Scientist: The target is a beta-galactoside-binding lectin from birds: MSCQGPVCTNLGLKPGQRLTVKGIIAPNAKSFVMNLGKDSTHLGLHFNPRFDAHGDVNLIVCNSKKMEEWGTEQRETVFPFQKGAPIEITFSINPSDLTVHLPGHQFSFPNRLGLSVFDYFDTHGDFTLRSVSWE

The starting nanobody, numbered sequentially along its chain, is: QVQLQESGGGLVQAGGSLRLSCAASRSTSYFYSINWYRQPPGMQRELVATISSGGTTNYADSVKGRFTISRDRARNTVYLQMNSLKPEDTGVYYCNAEPDYYSDSDDNGYWGQGTQVTVSS

Predicted complex (target, then binder):
């Protein structure tokens, strides 16, 4: 298991475990991304809060990627993010889905790829990573 | 390599219609989004319409209700149906395909060469 900057590999996350990500949203943020999966071409969850990007305003877009191809979007309208603010996001691994825990809100995303282990995490965009922890 | 080829531009009278096509050399599911931009004479390039990998569409306010973006997955092609055309719709229309989730900023992803649309009054 190793993390180098915004990328963590060999995490070994299984059902019953969770990943907690802490950091700071940029003061001029347009969007940021957190990905969790097998590797960069097999994402069980692409998690993309959009303040103002791709024609979306204050909307969370989630998707999956399998063999470099994107799946069907899931869009969440509750948007508990503030530009320039610190944030803690927790991803719980369940047998058939993932639960995304946000301040005052949570939602589920189906495990479309059928992953039994989540080894890969990365973050991109208008987010400064402070810590990644798992249990 | 990804290649994008636009077609369907031309000269049309105000009130008329055109359908633009963007043929991609790869599956449209490879791209996070496929977009139409236009560049009016002497102005900056502007986003007109977008279609996401999941099929969600968004439009610039100036074209809502008149333009429709759609795709044909079997032909790896995205269309822009432009109805009720106005002289201010004149410009070079570009297809843009982004394989990545990073912003709609300039020069991201793959670009076609453009197709001219001229709307006469």
């Amino acid at each position: 298991m190793s993390c180098q900057g915004p990328v963590c590999t060999n995490l070994g996350l299984k059902p019953g475990q969770r990943l907690t990500v802490k950091g700071i949203i940029a003061p001029n943020a347009k969007s940021f991304v957190m990905n969790l999966g097998k590797d960069s071409t097999h994402l069980g969850l692409h998690f993309n809060p959009r303040f103002d990007a791709h024609g979306d305003v204050n909307l969370i877009v989630c998707n999956s990627k399998k063999m470099e191809e994107w799946g069907t979007e899931q869009r969440e309208t509750v948007f508990p993010f503030q530009k320039g603010a610190p944030i803690e996001i927790t991803f719980s691994i369940n047998p058939s889905d993932l639960t995304v825990h946000l301040p005052g809100h949570q939602f589920s995303f189906p495990n479309r790829l059928g992953l039994s282990v989540f080894d890969y995490f990365d973050t991109h965009g208008d987010f400064t990573l402070r810590s990644v922890s798992w249990e | 390599q990804v290649q994008l080829q636009e077609s369907g531009g031309g000269l049309v009278q105000a009130g008329g219609s055109l359908r633009l096509s963007c043929a991609a050399s790869r599956s449209t599911s490879y791209f996070y989004s496929i977009n139409w931009y236009r560049q009016p004479p002497g102005m900056q390039r502007e986003l007109v319409a977008t279609i996401s990998s999941g099929g969600t569409t968004n439009y610039a306010d100036s074209v809502k209700g008149r333009f429709t973006i759609s795709r044909d997955r079997a032909r790896n092609t995205v269309y822009l149906q432009m109805n009720s055309l106005k002289p201010e719709d004149t410009g070079v229309y570009y297809c843009n395909a982004e394989p990545d989730y990073y912003s709609d900023s300039d020069d991201n992803g793959y670009w076609g060469q453009g197709t001219q649309v001229t709307v006469s009054s």

Colleague: All structures and effects on binding here come from prediction, not measurement.

Scientist: What does p.Thr56His/p.Tyr101Asn do to the nanobody?

Colleague: It comes out far ahead in the prediction and becomes the reference. In CDR2, His56 keeps threonine's hydrogen bond and packing with target Arg75, though not its bond to Glu73. In CDR3, Tyr101 rests against the target's Val33 and His124, whereas Asn101 packs against His46 and hydrogen-bonds to Asn48, His54 and, through backbone, His124. A small amide plausibly suits this polar pocket, but the two replacements share the credit.

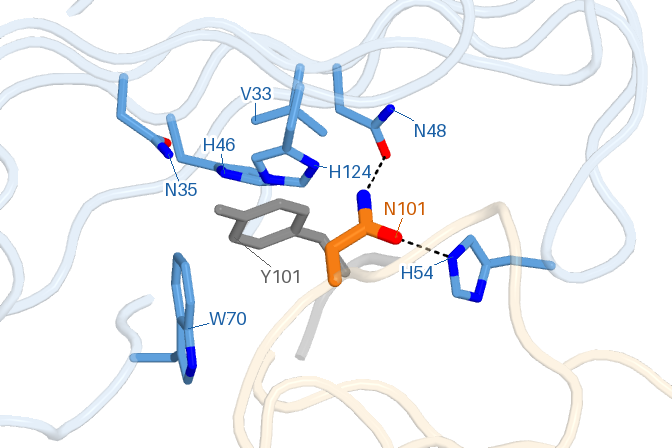
Binder p.Tyr101Asn near target His46, Asn48, His54 and His124, with the old side chain gray, the new one orange and target residues blue. Only one of the repeated predictions is pictured each time, with dashes for its possible hydrogen bonds; some don't hold up in repeat predictions, and the text doesn't count them.

Scientist: How about p.Arg26Gln/p.Ser53Val?

Colleague: Predicted affinity is lower. In CDR1, neutral Gln26 gives up arginine's salt bridge to target Glu68. In CDR2, Val53 still touches target Trp70 but lacks serine's hydroxyl for bonding to Asn63. Either loss could matter.

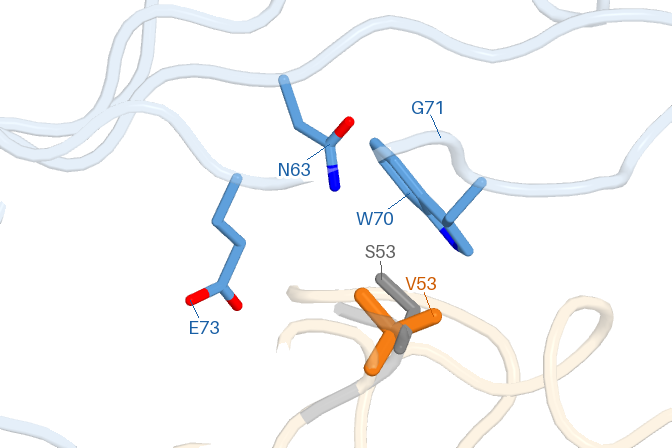
Binder p.Ser53Val near target Asn63 and Trp70.

Scientist: And p.His56Val/p.Asn101Tyr?

Colleague: That falls far behind in the prediction. Val56 packs against target Arg75 without hydrogen-bonding to it. Tyr101 lies against the target's Ser31 and Val33, trading asparagine's several bonds for one to Ser31. Both sites lose polar partners, which probably explains the drop.

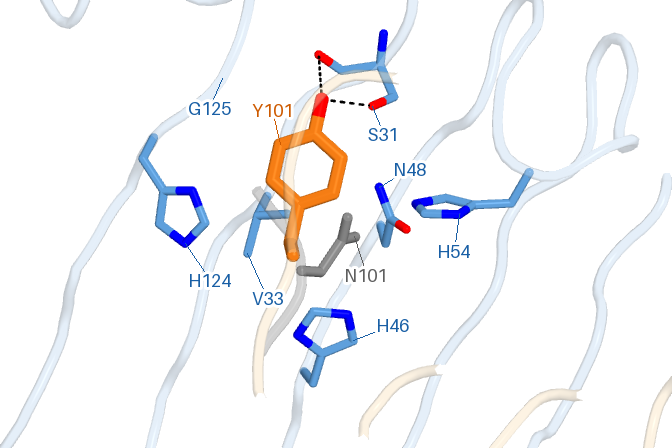
Binder p.Asn101Tyr near target Ser31, Val33, His46 and Asn48.

Scientist: What happens with p.Pro99Lys/p.Asp104Tyr in CDR3?

Colleague: The pair is predicted to be beneficial and becomes the reference. Lys99 keeps proline's backbone hydrogen bond to target Trp70 and forms a salt bridge with Glu68, while binder Arg26 loses its own. Binder Asn101 also gains a bond to target His46. Neither residue at 104 makes steady contact, so lysine is the likelier contributor, though it isn't tested alone.

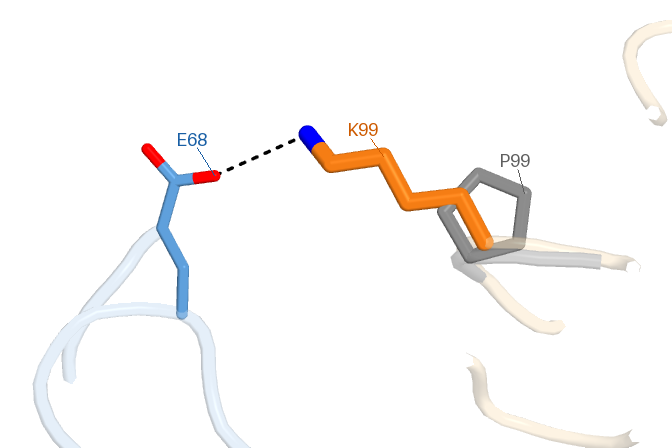
Binder p.Pro99Lys near target Glu68.

Scientist: What about p.Ser29Asn/p.Tyr32Arg/p.Asn58Lys/p.Ser103Lys?

Colleague: Predicted affinity is much lower. In CDR1, Tyr32 hydrogen-bonds to the target's His46, Asn48 and Arg50. Arg32 keeps the first two bonds but puts a positive charge beside Arg50, where repulsion is likely. Asn29 loses serine's bond to target Glu69. Lys58 gains a salt bridge to target Asp56 but drops the backbone bond to His54, and position 103 stays out of contact. Binder Lys99 and Asn101 lose contacts too, so blame is hard to assign.

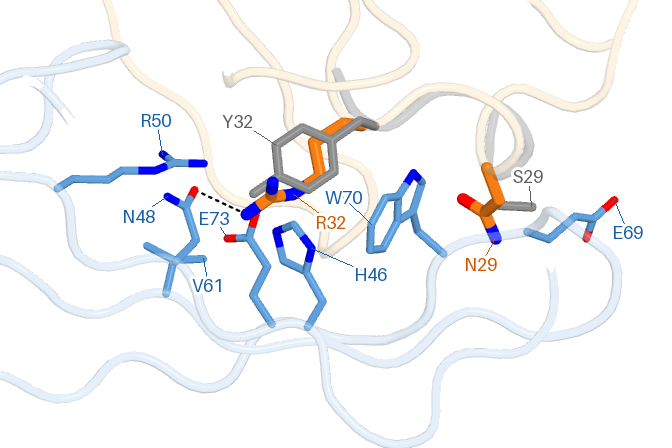
Binder p.Tyr32Arg/p.Ser29Asn near target His46, Asn48, Arg50 and Glu69.

Scientist: And p.Asp107Ser on its own?

Colleague: It is predicted to be neutral, so the reference stays. Neither side chain at this CDR3 position makes lasting contact with the target.

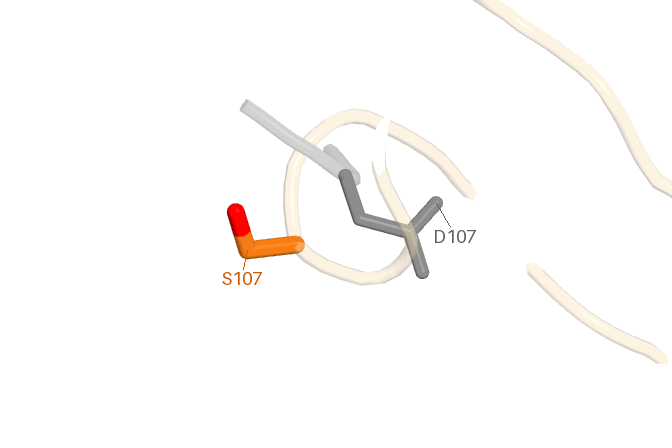
Binder p.Asp107Ser, with no target residue close enough to be drawn.

Scientist: How does p.Asn101His/p.Tyr102Val fare?

Colleague: It comes out behind in the prediction. His101 bonds to the target's Ser31 and His54 but loses asparagine's bonds to His46 and Asn48. Val102 only grazes target His124, where tyrosine packs. A new bond from binder Glu98 to target His54 apparently doesn't compensate.

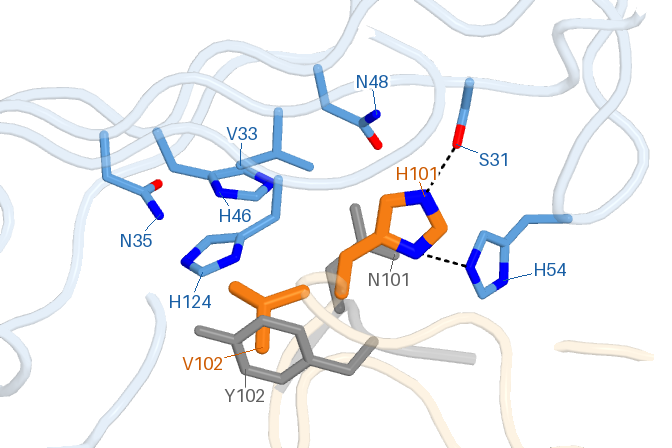
Binder p.Asn101His/p.Tyr102Val near target Ser31, His46, Asn48, His54 and His124.

Scientist: What does p.Asn101Thr/p.Tyr104Pro give?

Colleague: Lower predicted affinity. Thr101 packs against target His46 and bonds to His124, but asparagine's three bonds to His46, Asn48 and His54 are gone. Being small and polar seems insufficient without the amide. Pro104, like tyrosine, has no steady contact, though it could alter the loop's shape.

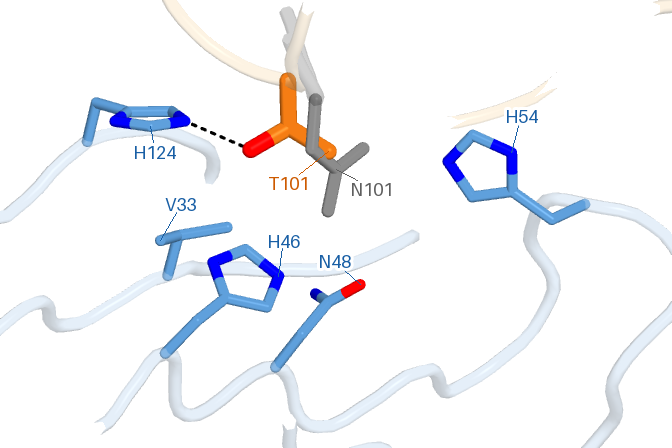
Binder p.Asn101Thr near target His46, Asn48, His54 and His124.

Scientist: And p.Ser27Asn/p.Asn58Leu?

Colleague: Those are predicted to be deleterious. Position 27 in CDR1 only brushes target Glu69 either way. In CDR2, Leu58 still packs against target Gly55 but cannot make asparagine's bonds to Asp56 and the His54 backbone. Binder Ser53 also loses a bond to the backbone of target Gly71, suggesting a less secure loop.

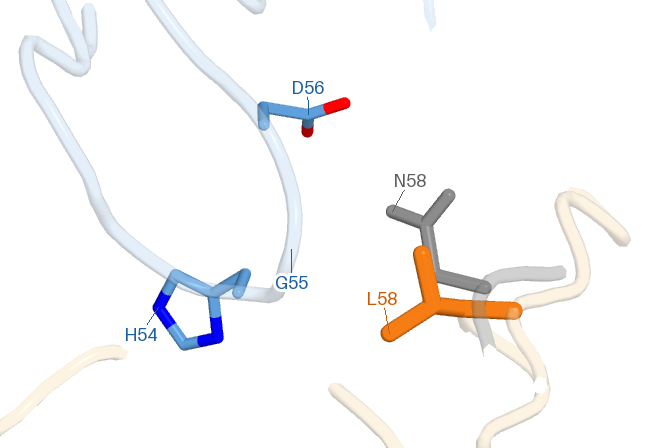
Binder p.Asn58Leu near target His54, Gly55 and Asp56.

Scientist: What of p.Ser27Asp/p.Tyr30Leu/p.Tyr32Leu/p.Tyr102Lys?

Colleague: The prediction puts it far behind. Leu32 keeps only the packing against target Trp70, losing all three of tyrosine's hydrogen bonds. Leu30 and Lys102 still reach the target's Glu68 and His124 respectively, and Asp27 makes no steady contact. Binder Asp100 also loses its salt bridge to target Lys65. Position 32 is my main suspect among the four.

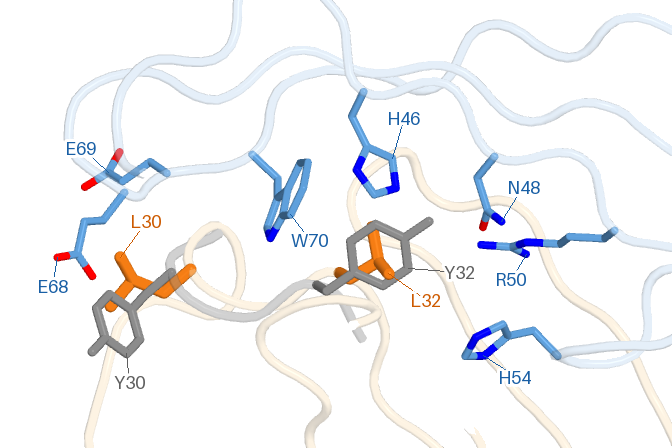
Binder p.Tyr32Leu/p.Tyr30Leu near target His46, Asn48, Arg50, Glu68 and Trp70.

Scientist: How about p.Ser52Asn/p.Asn58Tyr in CDR2?

Colleague: Predicted affinity drops. Asn52 preserves serine's bond to target Glu73. Tyr58, like leucine, keeps only the packing against target Gly55, and binder Ser53 again loses its bond to target Gly71. The repetition suggests that asparagine's hydrogen bonds matter at 58.

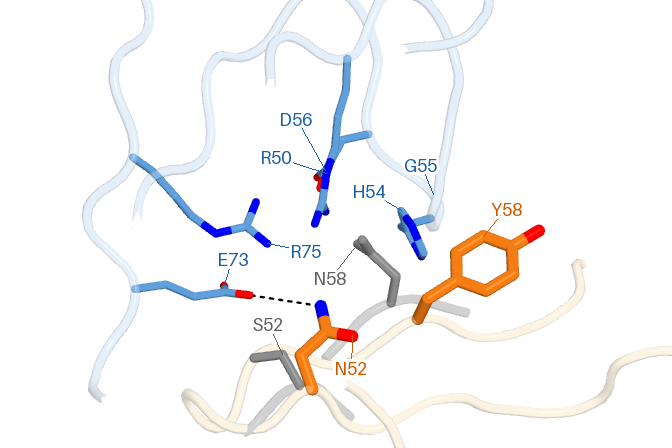
Binder p.Asn58Tyr/p.Ser52Asn near target His54, Gly55, Asp56 and Glu73.

Scientist: And p.Glu98Asp?

Colleague: It comes out ahead in the prediction and is the new reference. The contacts don't explain why. Both acids sit in CDR3, hardly touching target His54. Meanwhile binder Tyr32 loses its bond to target His46, and binder Lys99 approaches the like-charged target Lys65.

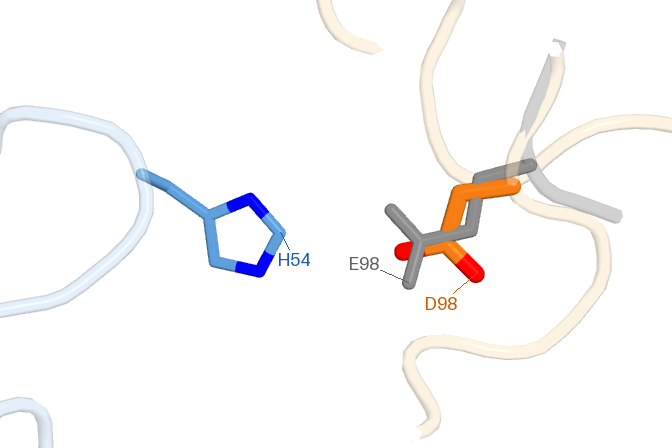
Binder p.Glu98Asp near target His54.

Scientist: What happens with p.Ser52Gly/p.Thr57Ala/p.Tyr102His/p.Tyr104Asp?

Colleague: Predicted affinity is higher, and all four carry forward. Gly52 gives up the bond to target Glu73, while position 57 remains out of contact. His102 packs against target His124 as tyrosine does, and the restored Asp104 grazes target Gly125. Binder Asp100 now packs against target Trp70, and binder Lys99 is no longer close to target Lys65. Those indirect shifts may help, but no single replacement can be credited.

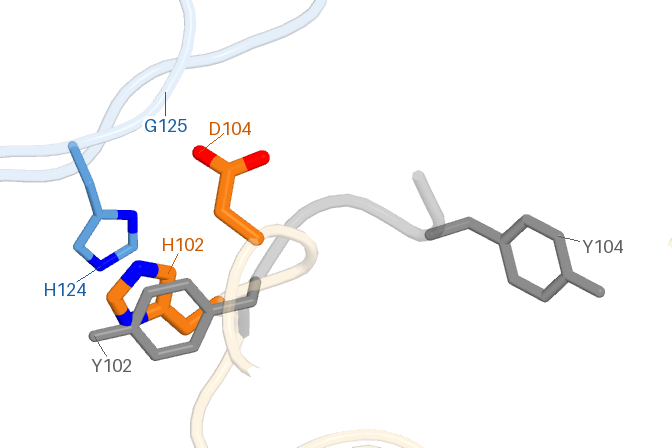
Binder p.Tyr102His/p.Tyr104Asp near target His124 and Gly125.

Scientist: And p.Tyr32Met/p.Thr50Phe/p.Gly54Glu/p.Asp98Ser?

Colleague: The set is predicted to be strongly deleterious, and the modelled placement is too uncertain to read new contacts. Methionine removes the ring and hydroxyl that engage the target's Trp70, Asn48 and Arg50. The other three positions only skim the target in the reference, so larger residues at 50 and 54 might crowd it, but that is conjecture.

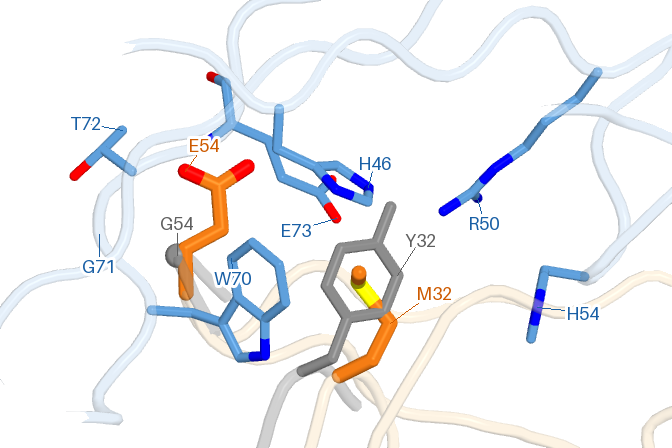
Binder p.Tyr32Met/p.Gly54Glu near target Arg50, Trp70, Gly71 and Thr72.

Scientist: What does p.Asp100Leu do?

Colleague: Predicted affinity is far lower. Asp100 forms a salt bridge with target Lys65 and packs against Trp70, whereas uncharged Leu100 lies against His124 instead. Its neighbours suffer too: Lys99 loses its backbone bond to target Trp70, and Asn101 loses contact with target His46. Since this replacement comes alone, I infer that the aspartate helps seat this stretch of CDR3.

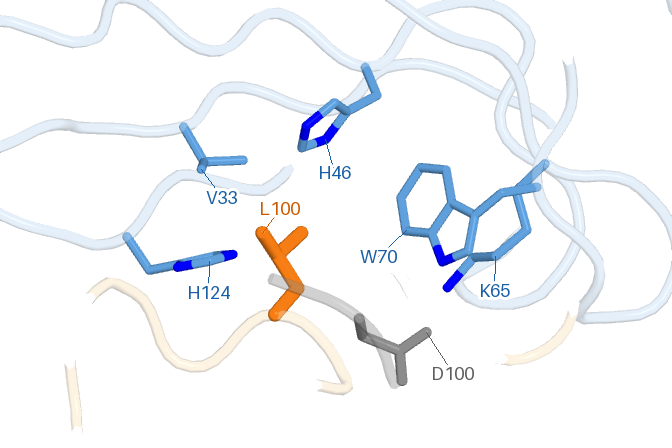
Binder p.Asp100Leu near target Lys65, Trp70 and His124.

Scientist: How does p.Ser53Gly/p.Asn101Tyr fare?

Colleague: It lands far behind in the prediction. Gly53 loses serine's packing against target Trp70 and its bonds to Asn63 and the Gly71 backbone. Tyr101 again bonds to target Ser31 instead of His46, Asn48 and His54, probably being too bulky to sit as asparagine does. Binder Asp100 and His102 also lose packing.

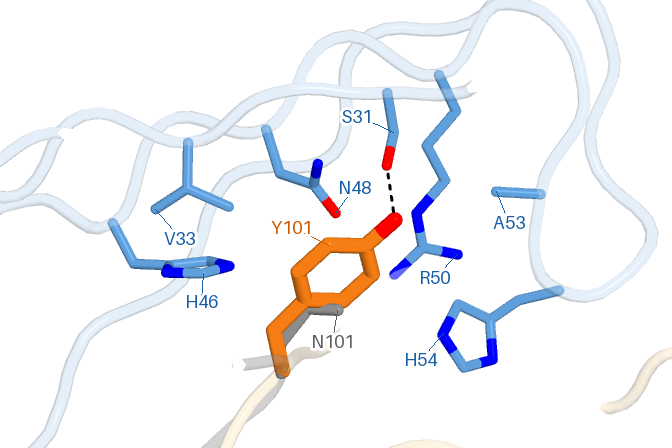
Binder p.Asn101Tyr near target Ser31, Val33, His46, Asn48 and His54.

Scientist: Which design is best overall?

Colleague: The reference carrying p.Ser52Gly/p.Thr56His/p.Thr57Ala/p.Glu98Asp/p.Pro99Lys/p.Tyr101Asn/p.Tyr102His. It has a confidently modelled interface and comes out far ahead of the start in the prediction.

Its sequence is: QVQLQESGGGLVQAGGSLRLSCAASRSTSYFYSINWYRQPPGMQRELVATIGSGGHANYADSVKGRFTISRDRARNTVYLQMNSLKPEDTGVYYCNADKDNHSDSDDNGYWGQGTQVTVSS

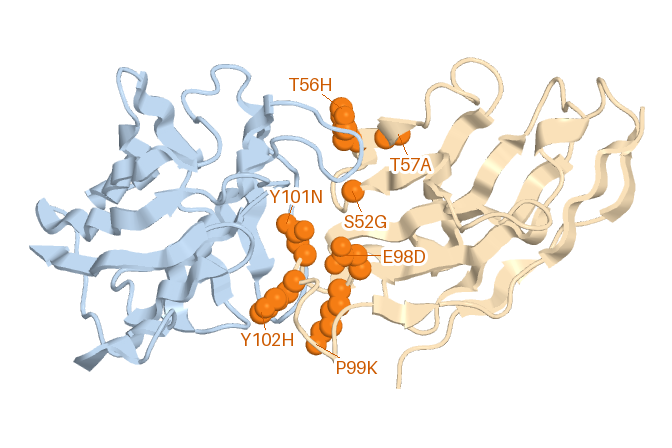
The final complex, with the target pale blue, the binder pale orange and side chains that differ from the start as orange spheres.

Scientist: So what does this target want from a binder?

Colleague: The predictions favor precise hydrogen bonding around the target's His46, Asn48, Arg50 and His54, with packing against Trp70. On the binder, that means tyrosine's ring and hydroxyl at 32, asparagine's compact amide at 101, and aspartate at 100 to meet target Lys65.

In CDR2, they favor serine at 53 for target Asn63, histidine at 56 for Arg75, and asparagine at 58 for Asp56 and the His54 backbone. Binder Ser29 and Tyr30 hold the target's Glu68 to Trp70 stretch, and a ring at 102 rests against His124. Lysine at 99 and aspartate at 98 are retained for less clear reasons, as the lysine's salt bridge is absent from the final model.

They disfavor trading those hydrogen bonds for hydrophobic packing, adding bulk at 101, or placing positive charge beside target Arg50. Of these preferences, only the aspartates at 98 and 100 rest on single replacements. The others are inferred from combinations and modelled contacts.